# Substitutions in a nanobody against an ankyrin repeat protein

The target is an ankyrin repeat domain-containing protein from Bacillota.

Target sequence: MTAEKLFELACAGETETLRELYHSGQRLDVTYEKFGKEHSLIMGAFRNRQWHTVRWLLGNGAKLTPAEQAEINDRYQEMRLIEEMQENS

Starting nanobody, numbered sequentially along the chain: EVQLVESGGGVVQPGRSLRLSCAASGFTFEDLLDSWVRQAPGKGLEWIGDIWYDGSTNYNPSLKSLVTISRDDSTNTLYLQMNSLRAEDTAIYYCAKAVFIGDQLKMLWGKGTLVTVSS

Predicted complex (target, then binder):
Amino acid sequence: MTAEKLFELACAGETETLRELYHSGQRLDVTYEKFGKEHSLIMGAFRNRQWHTVRWLLGNGAKLTPAEQAEINDRYQEMRLIEEMQENS
Amino acid sequence: EVQLVESGGGVVQPGRSLRLSCAASGFTFEDLLDSWVRQAPGKGLEWIGDIWYDGSTNYNPSLKSLVTISRDDSTNTLYLQMNSLRAEDTAIYYCAKAVFIGDQLKMLWGKGTLVTVSS
């Protein structure tokens, strides 16, 4: 399966399809290149709020790069601020 | 409800060290990332650093030489070691966790623990 199709599955939260492919021998530590940038499956799922897919990928040996950790942390800090403001109101 | 509880805060003299702890009650869960933040009087939140699911750490560059974050996975306890404390480190210190509970990513906050650095 192409990296583009795998990335689309991750963005869509198609965890069962990814699981079946993985158990059939498909590697999921691939990146999809678009416009000169590489995109991991984990970040596709994360940016699209597909939390179950993120959890499954991490549980099956996927790794985040330092740049990906920075992106998640920036997004997470924004979420903390929003939740803190809601709790204070 | 799952809550985080910080401990180890108090009044300390400048130049001393302090170790803060953060523990969760009631659940076993998978942590994506655990963080320490602080809020000095009259200021906004300041990120101190984090520790990720794989044990890797990142630090605020301005604090990097003064702090160390660790986690005891057997007790699921998050720690913040602070050294060479200064009056400007006076703040409420919060722990936060982004954790998977079922199919959801949840953000958990602690209530905060006050650290006062005063001679």

All structures and binding effects described here are computed, and none is measured.

## L33F

Replacing leucine with phenylalanine at position 33 of CDR1 is predicted to improve binding. L33 rests against the target's Y76, whereas F33 also reaches I72 and N73 on the same helix. The larger, flat ring probably helps by covering more of the helix while keeping the position hydrophobic. This variant becomes the incumbent, the design on which the next substitution is made.

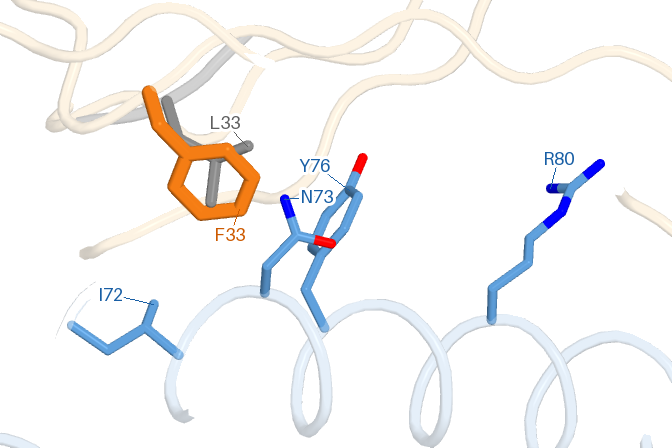
L33F, with the old side chain in gray, the new one in orange, and target residues I72, N73, Y76 and R80 in blue. Dashes in these pictures mark polar contacts in a single prediction; the discussion ignores those that don't recur across predictions.

## E30D

The CDR1 substitution E30D ranks level with the incumbent and is not kept. Glutamate forms a salt bridge with the target's R55, and aspartate, one methylene shorter, forms it too. The long, flexible arginine can presumably meet a carboxylate at either distance.

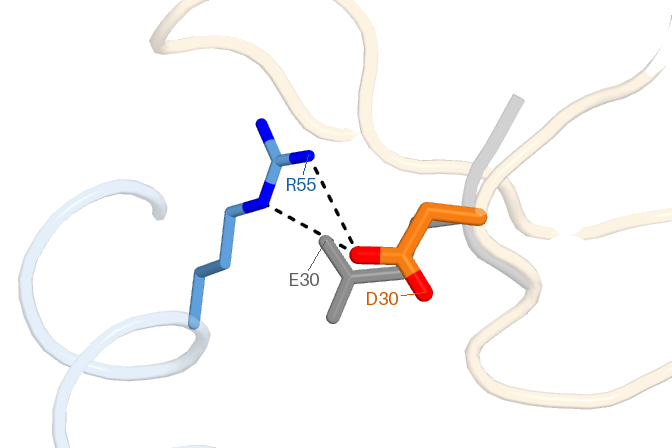
E30D beside the target's R55.

## Q104N

In CDR3, Q104N is predicted to be tolerated, without advantage. Both amide side chains only graze the target's W51. Elsewhere, the binder's W47 gains contact with target Q77, and its D103 gains a hydrogen bond to target H52. These additions do not move the ranking, and Q104 stays.

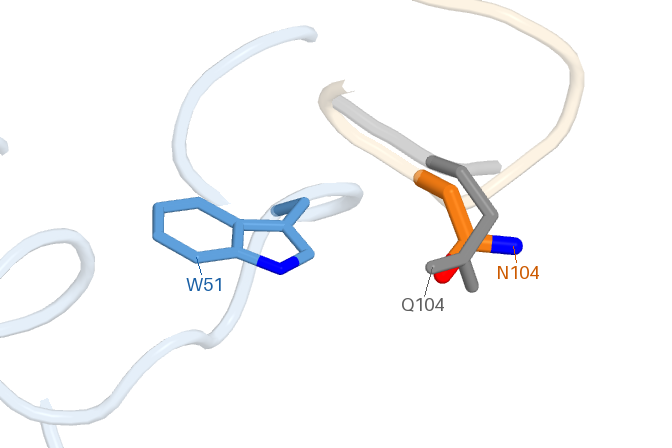
Q104N near the target's W51.

## L32F

The L32F variant, altered in CDR1, ranks about the same as the incumbent. Leucine lies at the edge of contact with the target's L58, L64 and I72, while phenylalanine settles against all three and adds F46 and V54. Fuller packing in a hydrophobic patch often helps, so the contacts do not explain the lack of gain. L32 is retained.

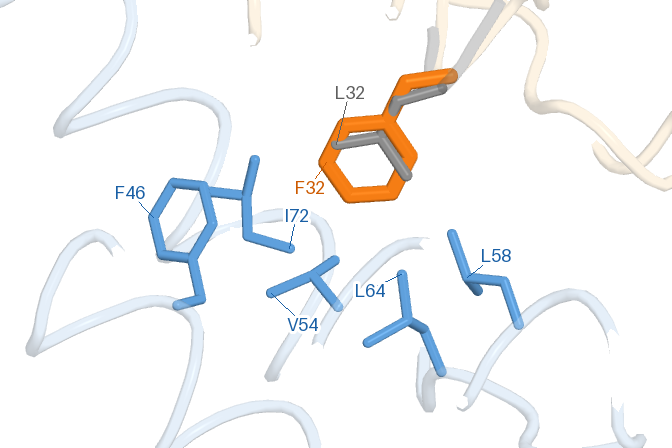
L32F among target residues F46, V54, L58, L64 and I72.

## D54I

D54I, in CDR2, is predicted to be severely damaging and is discarded. The aspartate only brushes the target's Q69, and the isoleucine variant cannot be placed reliably on the target, so direct contacts do not account for the loss. One possibility is that aspartate, which is common in tight turns, supports a loop shape that a hydrophobic, beta-branched residue disturbs.

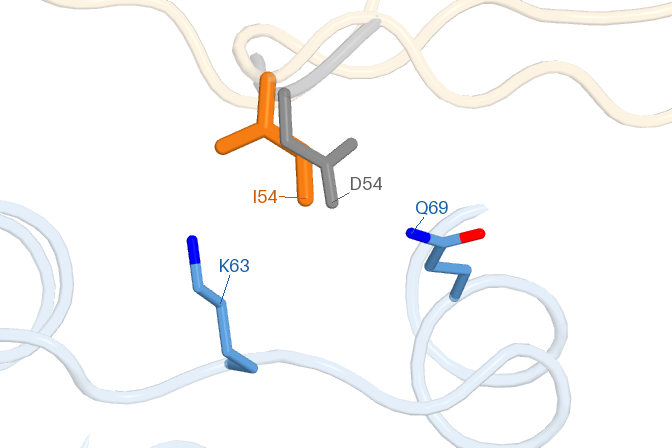
D54I laid onto the earlier design's pose, with target residues K63 and Q69.

## G102L

Putting leucine in place of G102 in CDR3 leaves the ranking essentially unchanged. Glycine hydrogen-bonds through its backbone to the target's R55, whereas leucine makes no lasting contact with the target. That bond appears dispensable here, and the added side chain finds no partner. The incumbent keeps its glycine.

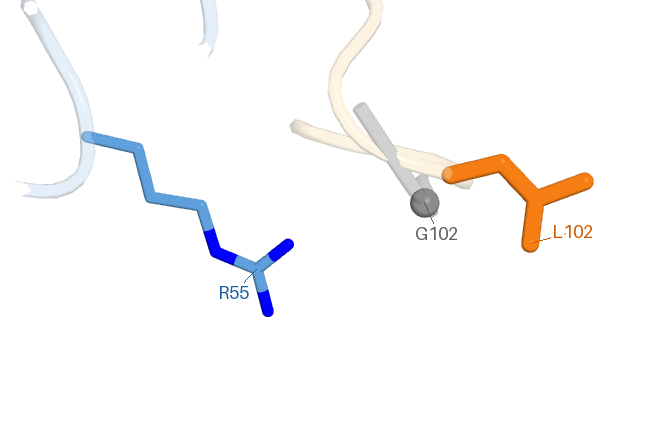
G102L with the target's R55.

## W52Y

The CDR2 substitution W52Y is expected to reduce affinity sharply. Tryptophan lies across the target's L64, Q69 and I72, and with tyrosine no dependable binding arrangement emerges. Although both are aromatic, a single ring with a polar tip probably cannot cover the surface that the broad indole spans. W52 stays.

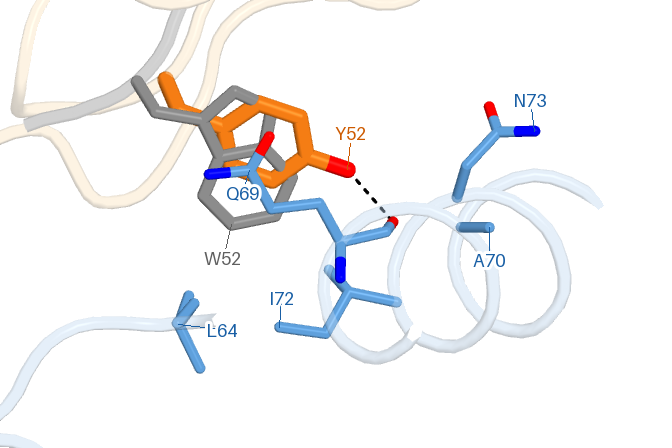
W52Y with target residues L64, Q69, A70, I72 and N73.

## F100Y

With F100Y in CDR3, the design ranks far lower and is set aside. Phenylalanine nestles against V54, R55 and L58 on a target helix, while the tyrosine variant has no well-defined placement. The only chemical difference is a hydroxyl, which suggests that the site lacks either room for it or a partner to replace its hydrogen bonds to water.

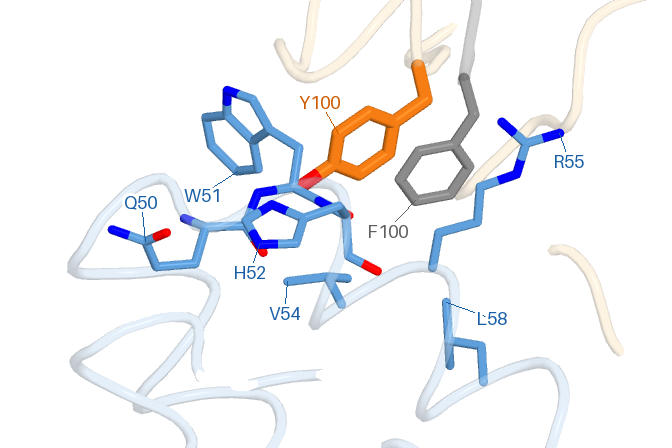
F100Y laid onto the earlier design's pose, with target residues Q50, W51, H52, V54, R55 and L58.

## E30W

E30W ranks neither higher nor lower than the incumbent and is not adopted. This CDR1 position gives up its salt bridge with the target's R55 and leans on L58 instead. The binder also gains contacts from W47 to target Q77 and from F100 to target W51. New packing may offset the lost charge pair, or the position may simply contribute little. Either reading also fits E30D.

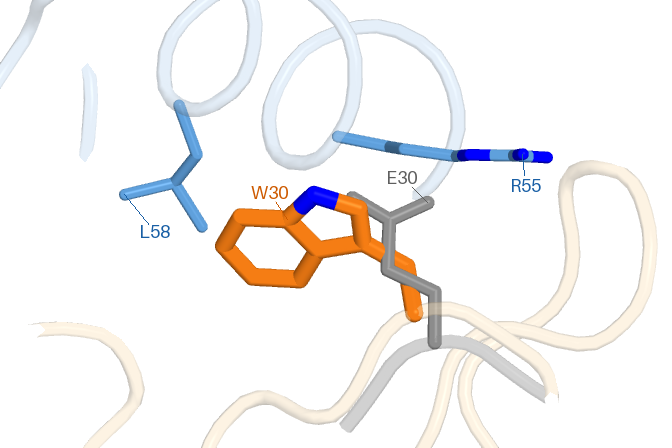
E30W beside target residues R55 and L58.

## L32Y

Tyrosine at CDR1 position 32 is predicted to impair binding greatly, so L32 remains. The leucine lightly touches the target's L58, L64 and I72, but the variant yields no trustworthy model of the complex. Because phenylalanine is tolerated here, the ring itself is unlikely to be the problem. The likelier cause is a hydroxyl pushed into hydrophobic surroundings.

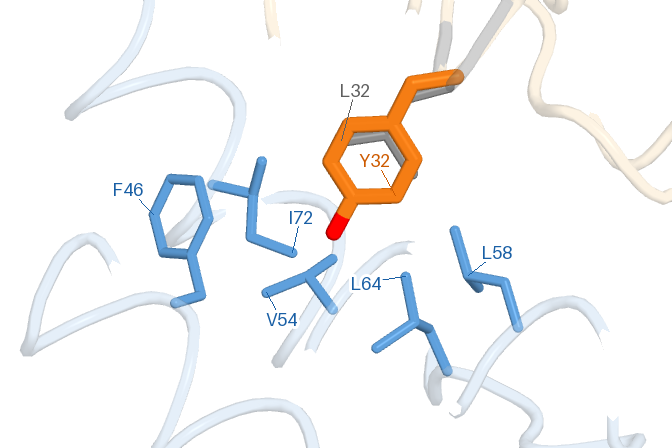
L32Y among target residues F46, V54, L58, L64 and I72.

## L105W

The CDR3 variant L105W ranks much worse and is dropped. Leucine sits against the target's W51, and once tryptophan replaces it, the binder's position on the target becomes uncertain. Both residues are hydrophobic, so size and shape are the probable cause: the rigid indole may not fit where leucine does.

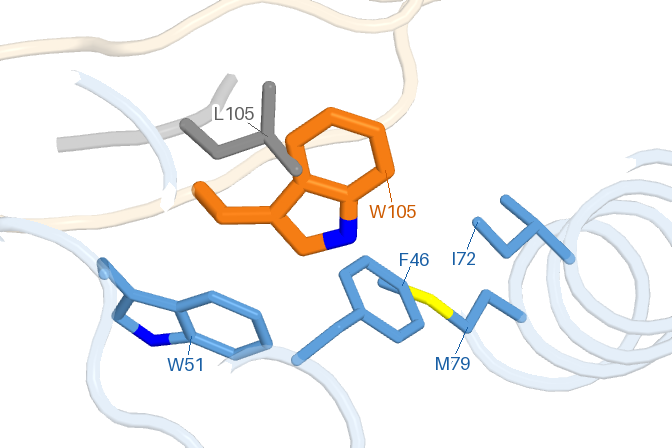
L105W with target residues F46, W51, I72 and M79.

## D103N

Removing a CDR3 charge with D103N is predicted to be neutral for binding. In the incumbent, aspartate only skims the target's W51 and H52. Asparagine rests on H52 and hydrogen-bonds to it, and the binder's W47 picks up target Q77. A new hydrogen bond may bring little when it merely replaces one with water. D103 is kept.

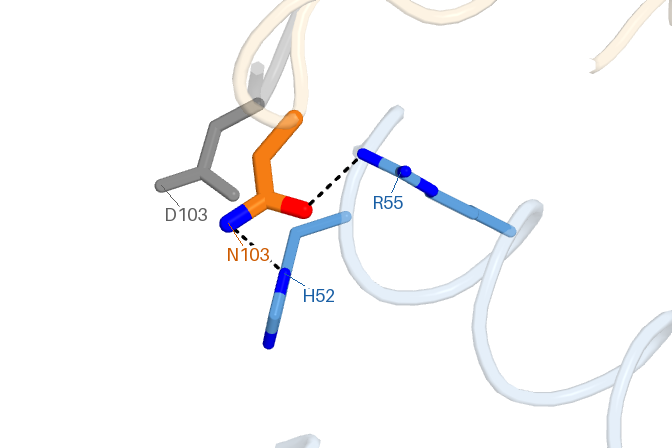
D103N near target residues H52 and R55.

## Y53W

Y53W, in CDR2, ranks on a par with the incumbent and is not carried forward. Tyrosine contacts the target's L58 and L64 and hydrogen-bonds to the L64 backbone. Tryptophan keeps only the L58 contact. The backbone bond therefore seems inessential, at least when a large aromatic ring remains against L58.

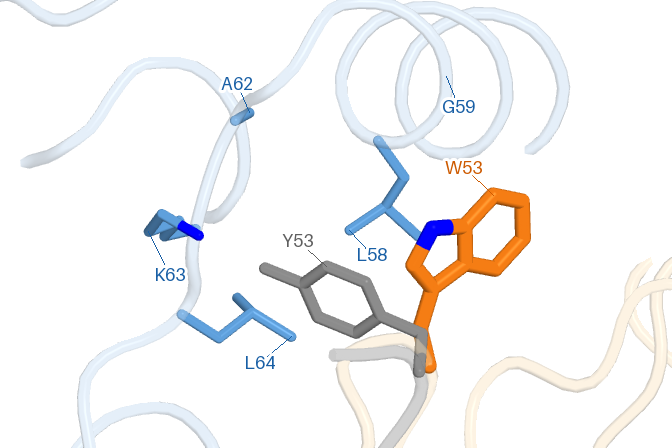
Y53W with target residues L58, G59, A62, K63 and L64.

## Q104V

Valine at CDR3 position 104 is expected to leave affinity about where it is. Like glutamine, it scarcely reaches the target's W51. The binder's D103 gains a salt bridge with target R55, while its F100 loses contact with target V54. Together with Q104N, this suggests that the side chain at 104 matters little. The incumbent stands.

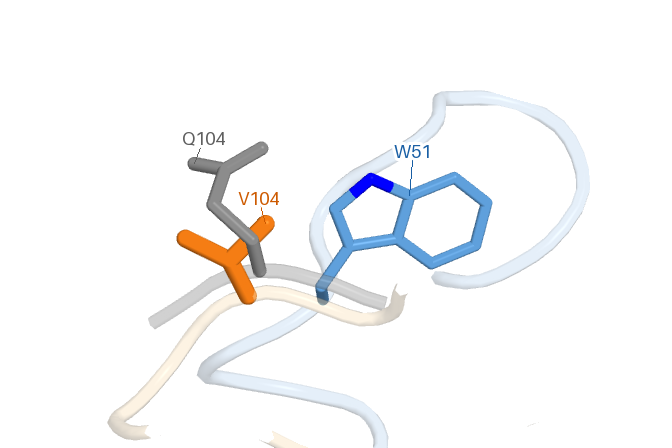
Q104V near the target's W51.

## L108K

L108K adds a positive charge near the end of CDR3 and is predicted to be tolerated, with no benefit. The backbone of L108 hydrogen-bonds to the target's Y76, whereas lysine has no consistent contact, and the binder's A96 also loses touch with Y76. These interactions appear to contribute little. The substitution is not kept.

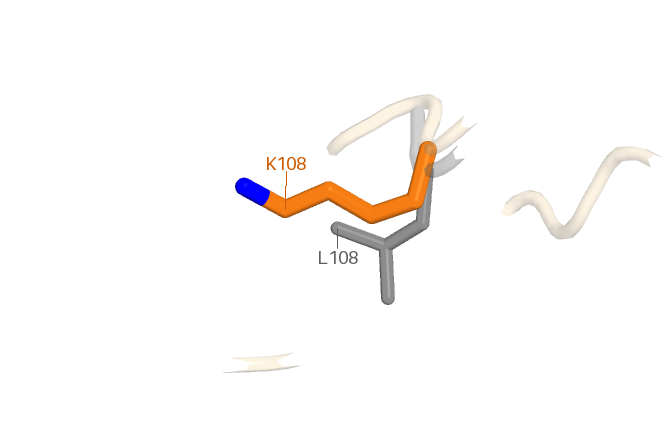
L108K, with no target residue close enough to be drawn.

## D50L

The CDR2 substitution D50L is predicted to be strongly advantageous. Aspartate hydrogen-bonds to the target's N73, whereas leucine presses against both N73 and Y76. The surrounding contacts shift as well. The binder's S35 now touches target Y76 and hydrogen-bonds to it, its F33 trades target I72 and N73 for L81, and its N58 loses a hydrogen bond to target Q69.

Burying a carboxylate without an opposite charge is costly, and a hydrogen bond may not repay that cost. Leucine, similar in shape but nonpolar, plausibly removes the penalty and lets the target helix seat more favorably. The variant, carrying L33F+D50L, becomes the incumbent.

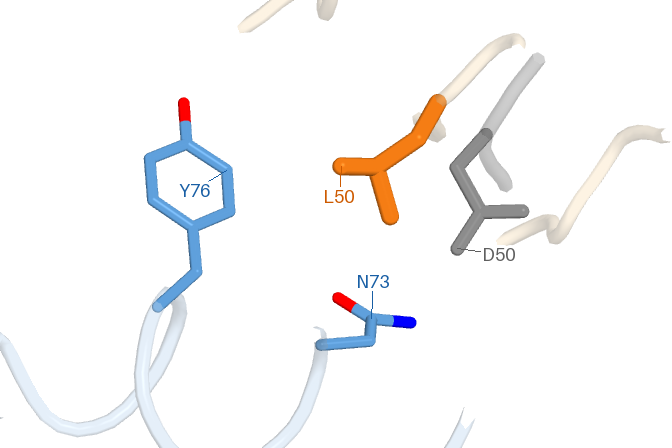
D50L beside target residues N73 and Y76.

## A98W

Against the new incumbent, A98W in CDR3 ranks far worse. Alanine only just reaches the target's M85, while tryptophan lies against Y76 and M79. The binder's F33 moves from target L81 back to I72, and its W109 gains target E84. However, packing is lost between binder L50 and target Y76, and between binder E30 and target R55. The bulky ring seems to make its own contacts by disrupting a better fit, and A98 is retained.

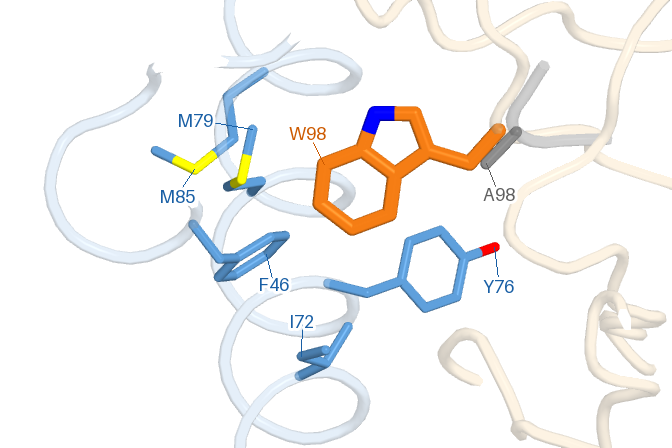
A98W with target residues F46, I72, Y76, M79 and M85.

## G102I

G102I makes no appreciable difference to the ranking and is not adopted. Isoleucine preserves the backbone hydrogen bond from this CDR3 position to the target's R55. Since leucine loses that bond with the same outcome, neither the bond nor glycine's flexibility appears decisive.

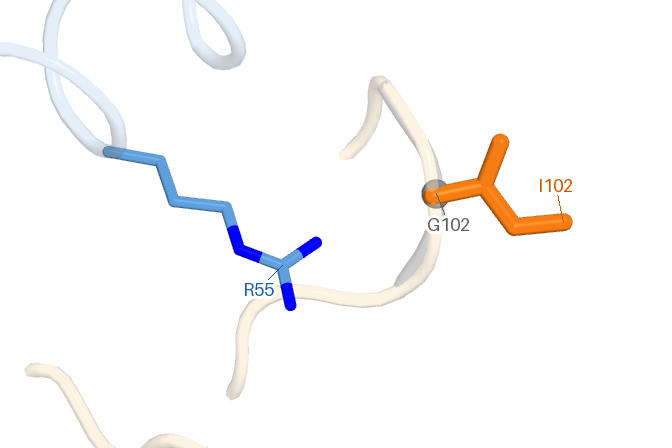
G102I with the target's R55.

## The final design: L33F+D50L

The best design overall carries L33F+D50L. It ranks far better than the starting nanobody, and its interface is predicted with confidence.

Final sequence: EVQLVESGGGVVQPGRSLRLSCAASGFTFEDLFDSWVRQAPGKGLEWIGLIWYDGSTNYNPSLKSLVTISRDDSTNTLYLQMNSLRAEDTAIYYCAKAVFIGDQLKMLWGKGTLVTVSS

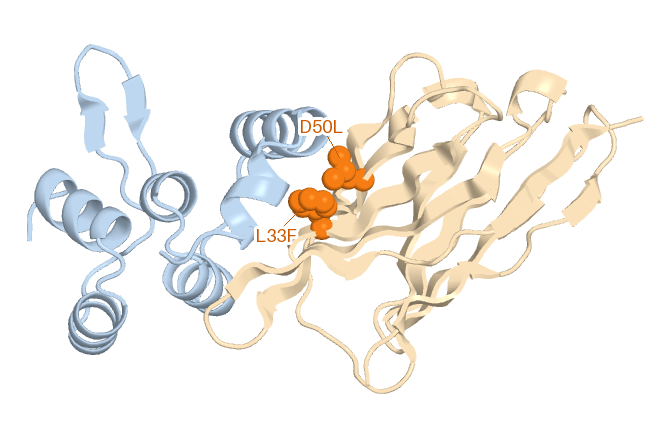
The whole final complex, with the target in pale blue, the binder in pale orange, and the side chains changed by L33F+D50L as orange spheres.

## What this target wants from a binder

The predictions favor well-fitted hydrophobic side chains against the target helix bearing N73 and Y76. On the binder, that means phenylalanine at 33 and, above all, leucine rather than aspartate at 50. The binder's S35, W47 and M107 also surround target Y76, although their contributions are not tested separately.

The predictions also favor keeping three binder residues that appear to carry the interface: the broad ring of W52 against target L64, Q69 and I72, the nonpolar ring of F100 against target V54, R55 and L58, and the medium-sized L105 against target W51 and M85. Binder position 32 accepts leucine or phenylalanine, and D54 is best retained despite its sparse contact. Positions 30, 53, 102, 103, 104 and 108 tolerate the substitutions tried but gain nothing from them.

The changes to avoid, by these predictions, are tyrosine at 32, 52 or 100, tryptophan at 98 or 105, and isoleucine at 54. Extra contacts alone do not ensure a higher rank: the modelled interface favors nonpolar side chains sized to the space available.